# Designing a minibinder against CadC: a walk-through, mutation by mutation

The target is CadC, a transcriptional regulator from *Shigella flexneri*; the sequence shown may be only one domain of it.

Target sequence: MERRCFFIINDAIIFDPNKCSLSNVNTQDEINLPATAGCILAVLLESNGGAVDRNSIIDSVLERFSFDLSNNTLNQYISLLRKSFKNIGVEENVILTIPKVGFYISENITR

Starting binder, a minibinder of 72 residues: QSEIERFLSEENPDEWRQAFTLIMQGKPPSRVRMYTDEEAKEAVRRFAREEGLESAEALRRRIEELRRAAQQ

A model of the two together, with the target as the first chain:
Amino acid sequence: MERRCFFIINDAIIFDPNKCSLSNVNTQDEINLPATAGCILAVLLESNGGAVDRNSIIDSVLERFSFDLSNNTLNQYISLLRKSFKNIGVEENVILTIPKVGFYISENITR
Amino acid sequence: QSEIERFLSEENPDEWRQAFTLIMQGKPPSRVRMYTDEEAKEAVRRFAREEGLESAEALRRRIEELRRAAQQ
Repeated sequence: MERRCFFIINDAIIFDPNKCSLSNVNTQDEINLPATAGCILAVLLESNGGAVDRNSIIDSVLERFSFDLSNNTLNQYISLLRKSFKNIGVEENVILTIPKVGFYISENITR
Repeated sequence: QSEIERFLSEENPDEWRQAFTLIMQGKPPSRVRMYTDEEAKEAVRRFAREEGLESAEALRRRIEELRRAAQQ
């Protein structure tokens, strides 16, 4: 039996990295993410608040999916993830940009 | 095996993961937290024991009460 893991975000959102889904336990809404978007989110969440540079994200996607992610496509997935969080009920920005470096998960995620 | 163990043994983890999340609301810091399925199951098991919930139906009713309270 494999040890499955999941993330709780903002005390109410479950991210399932295997299903690539976000769900809100209060509203019971669910959003399915593209597999690549789910991978990017997992990499950011696994860094436990640390900044993840663009090349590290790109390398992780290449290793897991054999897909060569461009910087433009990475920007599009980050935008999709931001929209997905708003759509599932997280009003504050979850993913923040460090210009010319990369991204991180905001420490200021609250209820 | 008890009804609670059957509830926790479902291959689809959605219901007991949501139960866990509702049980833990307001207790942990408002940060991203990673949990294993086994940690979540043990927390639900402990909650059921402490609340005297002996059936899946009783557990589901209690979880729905928590969900409704969270939406006020």

Every structure and every outcome described here was computed, not measured in a laboratory.

## Trial 1: R17Q

If I had to sum up R17Q in a word, it would be neutral: predicted binding stayed about the same, and the starting design remained the reference. Binder residue 17 sits on helix 2. In the reference, R17 packed against the target's F6 and formed a salt bridge with its D16, though it also lay near the like-charged R4. The new Q17 kept the packing on F6, touched I14 as well, and held D16 through a hydrogen bond. A likely reason for the even result is that glutamine, though uncharged, is still polar enough to bond with D16.

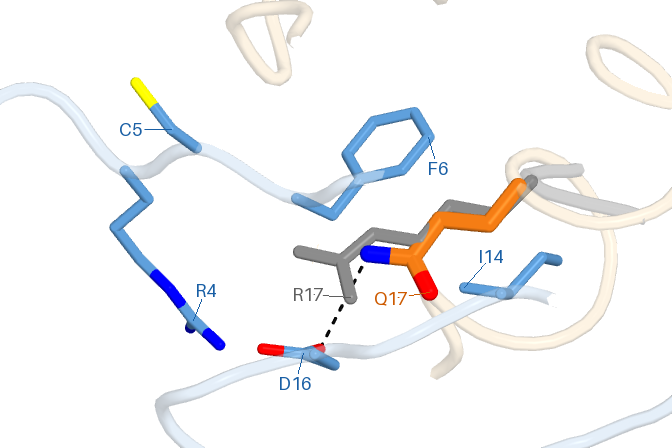
Close-up of R17Q, with the old side chain in gray, the new one in orange, and the target's R4, C5, F6, I14 and D16 in blue. Here and below, any dashes link polar atoms that lie close in one sampled model; the text counts only contacts that most of the models share.

## Trial 2: T21I

Introducing T21I into the binder sharply lowered its predicted affinity for the target, so the reference was unchanged. T21, also on helix 2, was packed among three hydrophobic target residues: I8, I14 and V25. Isoleucine might seem at home in such company, but the model could not place the mutated binder with confidence, so there are no new contacts to compare. Isoleucine is bulkier than threonine, and the extra size may simply not have fitted in an already packed spot.

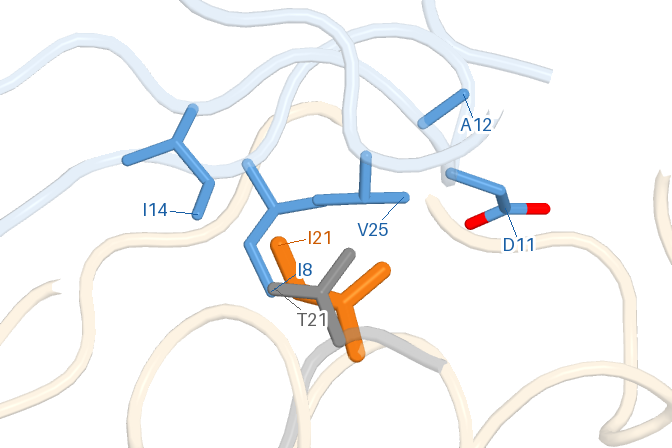
Close-up of T21I, with the old side chain in gray, the new one in orange, and the target's I8, D11, A12, I14 and V25 in blue.

## Trial 3: R67Y

The R67Y variant of the binder was predicted to keep its affinity, and the reference stayed as it was. R67 lies on helix 4, where its side chain hydrogen-bonded to the backbone of the target's V25 and packed on N26 and Q28. Y67 lost the hydrogen bond but still packed on both N26 and Q28. Tyrosine's broad aromatic ring probably made up for the missing bond through contact alone.

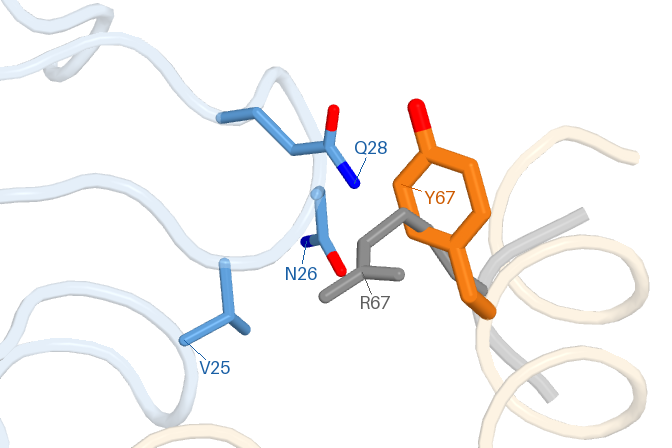
Close-up of R67Y, with the old side chain in gray, the new one in orange, and the target's V25, N26 and Q28 in blue.

## Trial 4: R17L

If I had to sum up R17L in a word, it would be worse, as far as the prediction goes; the reference still had R17. This was a second mutation at the helix 2 position from trial 1. L17 kept the packing on the target's F6 but had nothing to offer D16, so the salt bridge disappeared. Small new contacts elsewhere, from the binder's T21 to the target's A12 and from V32 to T110, did not rescue it. Set beside the neutral glutamine, this suggests that the position needs a polar group to satisfy D16, and not necessarily a charged one.

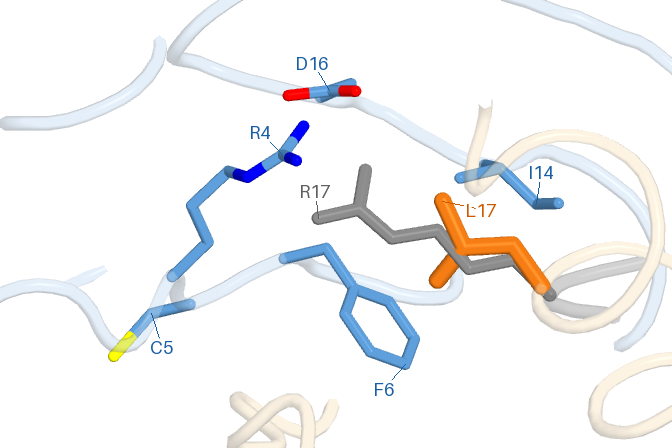
Close-up of R17L, with the old side chain in gray, the new one in orange, and the target's R4, C5, F6, I14 and D16 in blue.

## Trial 5: D37M

Introducing D37M into the binder lowered its predicted affinity for the target by a large margin, and the reference did not change. D37 opens helix 3 and met the target's R4 in two ways: a hydrogen bond between the two backbones and a salt bridge from the side chain. M37 kept the backbone bond, still packed on R4 and added contact with F6, but it could not form the salt bridge. Losing a negative charge beside a positive one is the likeliest cause, although several contacts elsewhere, including R67 on N26, shifted too.

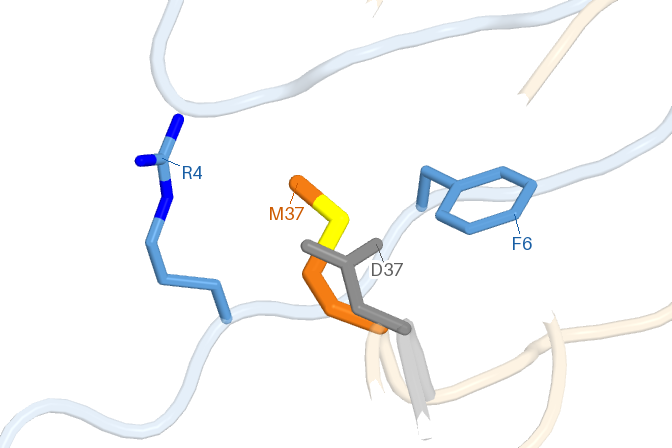
Close-up of D37M, with the old side chain in gray, the new one in orange, and the target's R4 and F6 in blue.

## Trial 6: E11L

The E11L variant of the binder was predicted to lose affinity, leaving the reference in place. E11 sits in the loop before helix 2, at the margin of the interface, with only a slight contact to the target's R4. L11 had no lasting contact with the target at all, and the salt bridge between the binder's D37 and R4 was lost as well. Removing a negative charge from the neighborhood of R4 may have weakened the attraction there, but so slight a starting contact makes this a tentative reading.

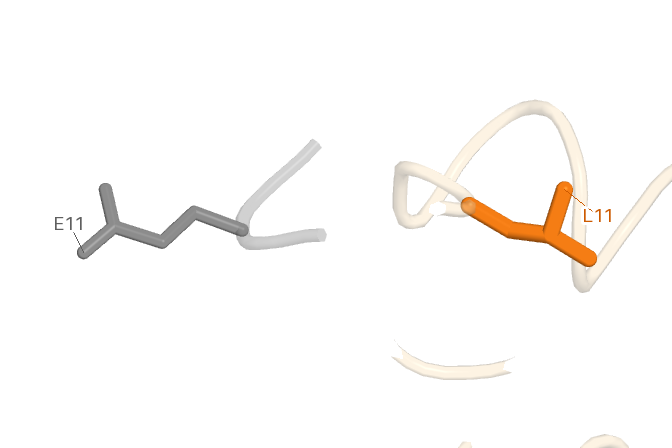
Close-up of E11L, with the old binder laid onto the new pose; no target residue is close enough to be drawn.

## Trial 7: Q25K

If I had to sum up Q25K in a word, it would be better, on the model's prediction, and the binder carrying K25 became the new reference. Residue 25 is in the loop after helix 2. Q25 packed on the target's D11, and its side chain hydrogen-bonded to the backbone of D11 and to N26. K25 kept only the packing on D11, while the binder's R31 gained contact with V94. The count of bonds fell, yet the prediction improved; attraction between lysine's positive charge and the negative D11 is a plausible reason.

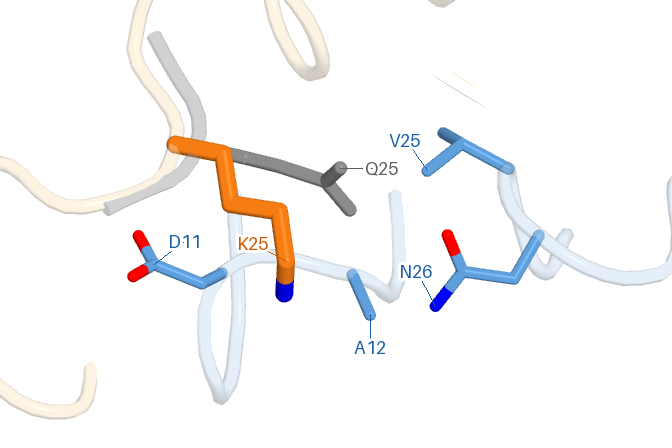
Close-up of Q25K, with the old side chain in gray, the new one in orange, and the target's D11, A12, V25 and N26 in blue.

## Trial 8: D37E

Introducing D37E into the binder lowered its predicted affinity for the target, so the reference kept D37. Glutamate carries the same charge as aspartate on a longer side chain, and E37 preserved every contact with the target's R4: the backbone bond, the packing and the salt bridge. The local contacts therefore do not explain the loss. The extra length may suit this spot less well, which would mean that negative charge alone is not enough here.

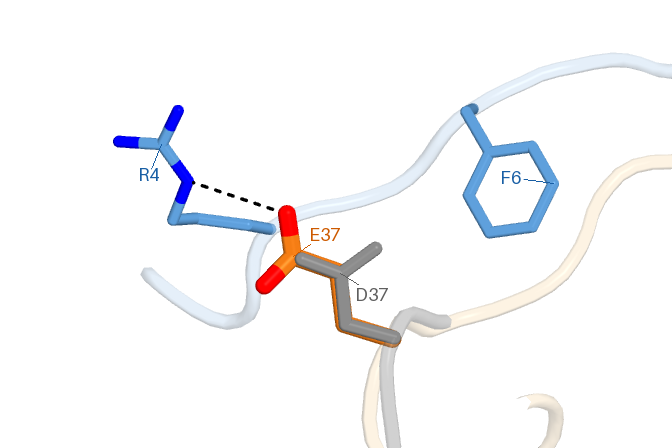
Close-up of D37E, with the old side chain in gray, the new one in orange, and the target's R4 and F6 in blue.

## Trial 9: K25Y

The K25Y variant of the binder was predicted to lose affinity, and K25 stayed in the reference. Like the lysine, Y25 packed on the target's D11. The binder's V32 picked up contacts with I109 and T110, while R31 lost its contact with V94. Tyrosine brings size and an aromatic ring but no positive charge to set against D11, which fits the gain seen when lysine arrived.

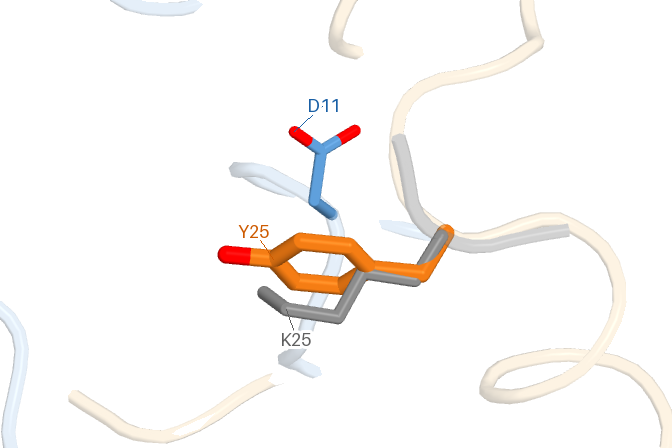
Close-up of K25Y, with the old side chain in gray, the new one in orange, and the target's D11 in blue.

## Trial 10: D37R

If I had to sum up D37R in a word, it would be worse, and by a wide margin in the prediction; the reference was untouched. This mutation put a positive side chain where the negative D37 had paired with the target's R4. The model gave no pose for it that could be trusted, so its contacts cannot be read. Repulsion between two positive charges is the simplest explanation.

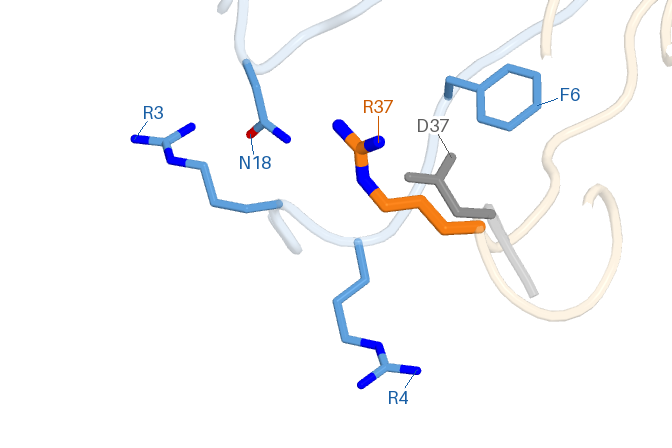
Close-up of D37R, with the old side chain in gray, the new one in orange, and the target's R3, R4, F6 and N18 in blue.

## Trial 11: P13R

Introducing P13R into the binder raised its predicted affinity for the target, and R13 joined K25 in the reference. Residue 13 is at the start of helix 2, where P13 made only marginal contact with the target's R4. R13 packed on R4 more fully, despite the like charges. At the same time the binder's R17 moved out of R4's range, and D37 lost its salt bridge with R4. These contacts do not account for the gain; on charge alone, one would have expected the opposite.

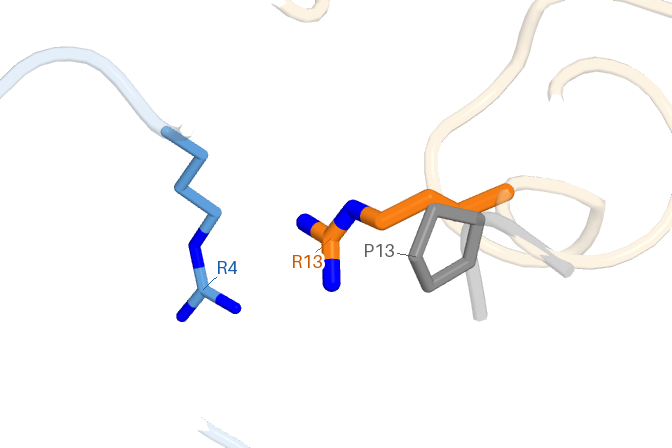
Close-up of P13R, with the old side chain in gray, the new one in orange, and the target's R4 in blue.

## Trial 12: V44I

The V44I variant of the binder was predicted to keep its affinity, and the reference remained the same. V44 is on helix 3, away from the target, and neither the valine nor the isoleucine had any lasting contact with it. Swapping one hydrophobic side chain for a slightly larger one, outside the interface, would be expected to matter little.

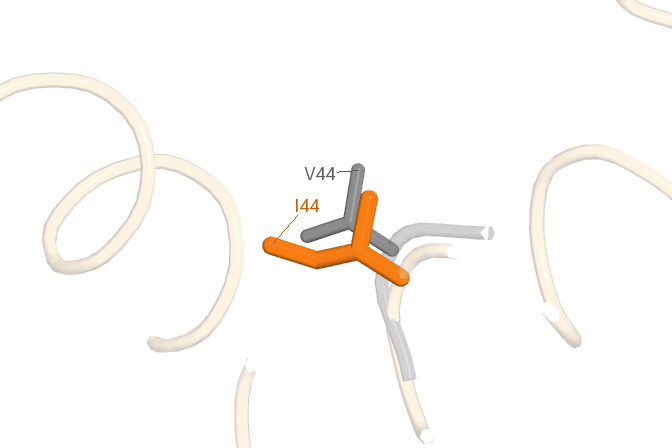
Close-up of V44I, with the old side chain in gray and the new one in orange; no target residue is close enough to be drawn.

## Trial 13: S30G

If I had to sum up S30G in a word, it would be better, again as a prediction, and G30 was carried forward with K25 and R13. Residue 30 lies in the loop leading to strand 1. Neither S30 nor G30 held a lasting contact with the target, and the one recorded change, the binder's V32 losing its packing on I9, was a loss. The contacts leave the gain unexplained. Glycine's flexibility may have helped the loop settle, but that is conjecture.

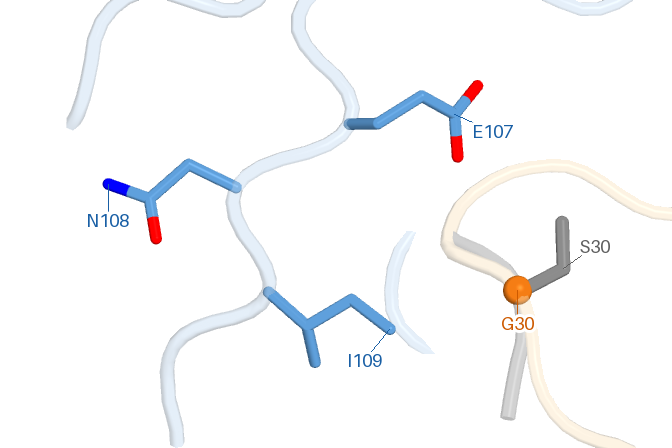
Close-up of S30G, with the old side chain in gray, the new one in orange, and the target's E107, N108 and I109 in blue.

## Trial 14: K25A

Introducing K25A into the binder lowered its predicted affinity for the target severely, so K25 stayed. A25 scarcely reached the target's D11, which the lysine had packed against. Nearby, the binder's R31 lost its hydrogen bonds to N10 and its contact with V94. Alanine is both short and uncharged, so it probably gave up the reach and the attraction that lysine offered D11.

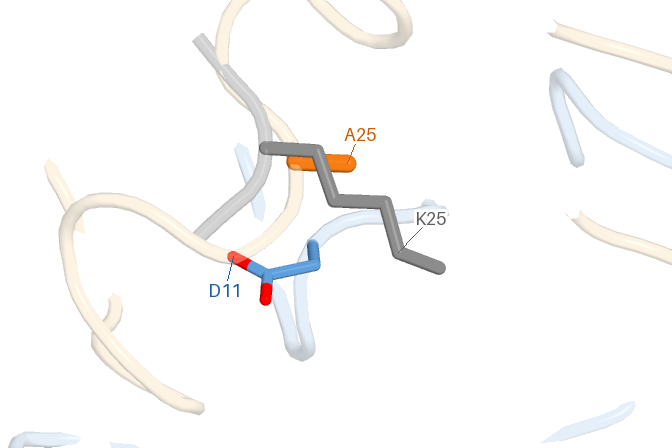
Close-up of K25A, with the old side chain in gray, the new one in orange, and the target's D11 in blue.

## Trial 15: Q71S

The Q71S variant of the binder was predicted to keep its affinity, with no change to the reference. Q71, near the end of helix 4, packed on the target's N26, and its side chain hydrogen-bonded to the backbone there. The shorter S71 lost the bond and most of the contact. Since the prediction hardly moved, the contacts of Q71 seem to have contributed little.

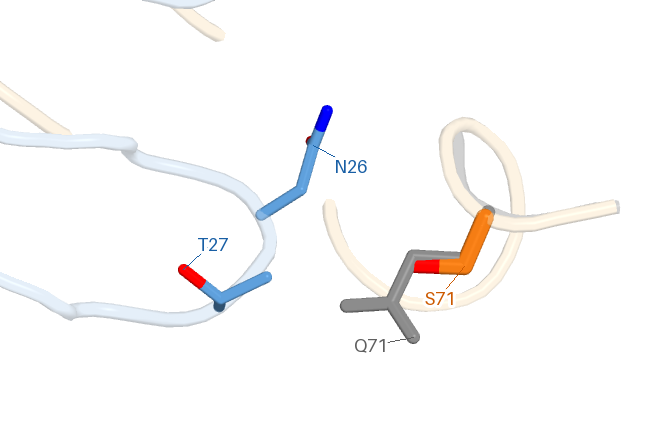
Close-up of Q71S, with the old side chain in gray, the new one in orange, and the target's N26 and T27 in blue.

## Trial 16: R31F

If I had to sum up R31F in a word, it would be neutral by prediction, and R31 stayed in the reference. R31, in the loop before strand 1, was richly connected: a salt bridge with the target's E92, and hydrogen bonds to N10, S106 and N108. F31 gave up the salt bridge and the side-chain bonds, kept the backbone bond to N10, and packed widely on residues including I9, V94 and I109. Hydrophobic and aromatic contact probably offset the lost polar bonds.

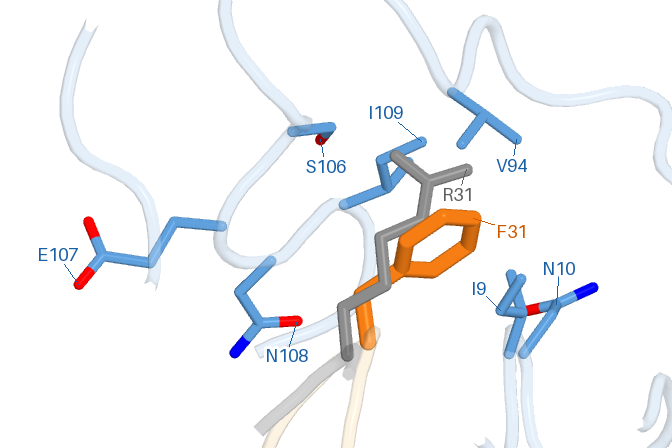
Close-up of R31F, with the old side chain in gray, the new one in orange, and the target's I9, N10, V94, S106, E107, N108 and I109 in blue.

## Trial 17: G26K

Introducing G26K into the binder greatly lowered its predicted affinity for the target, and the reference held. G26, in the loop beside K25, made a hydrogen bond from its own backbone to the target's D11. K26 lost that bond and kept only a trace of contact with D11, even though its charge is opposite. A bulky side chain where glycine had none probably disturbed the close approach.

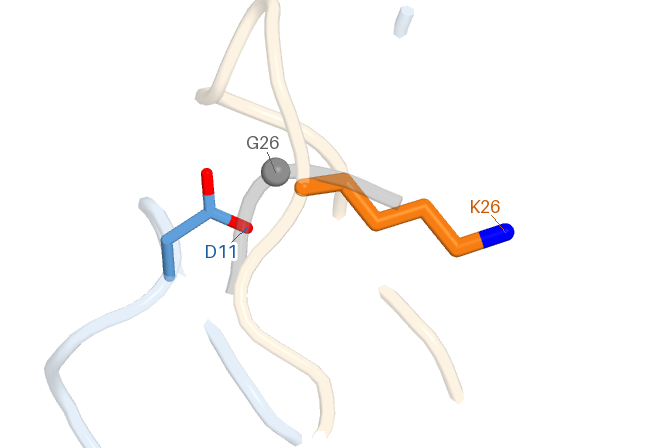
Close-up of G26K, with the old side chain in gray, the new one in orange, and the target's D11 in blue.

## The best design

The best design overall was the reference left after the last trial, which carried P13R, Q25K and S30G. It was predicted to bind far better than the starting binder, and its modelled interface was confident.

Final binder: QSEIERFLSEENRDEWRQAFTLIMKGKPPGRVRMYTDEEAKEAVRRFAREEGLESAEALRRRIEELRRAAQQ

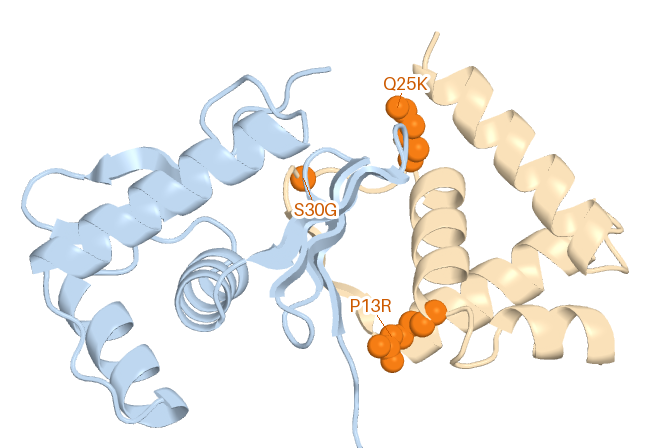
The whole final complex, with the target in pale blue, the binder in pale orange, and the side chains that differ from the start as orange spheres.

## What this target wants from a binder

The predictions favor a binder whose charges answer those of the target. Beside the target's D11, position 25 favored lysine over glutamine, tyrosine and alanine. Next to it, position 26 is best left as glycine, since lysine there cost the backbone bond. Near the target's R4, position 37 favored aspartate: methionine, arginine and even glutamate did worse, so both charge and length seem to matter. Position 17 needs a polar side chain that can bond with D16; arginine and glutamine served equally, and leucine did not.

Charge is not the whole story, because arginine at position 13 helped despite sitting near R4. Glycine at position 30 helped too, without touching the target. Both are worth keeping, though the contacts explain neither.

At position 21, among I8, I14 and V25, threonine is the safer choice, and the bulkier isoleucine is to be avoided. Positions 31, 67 and 71 tolerated the one change tried at each, which leaves room for variation there. The rest of the modelled core went untested: F20 and M34 pack on hydrophobic target residues, while R33 and Y35 pair backbone to backbone with the target's I8 and F6. Preserving that pairing and keeping hydrophobic side chains at 20 and 34 is a sensible inference from the model, not a lesson from a trial.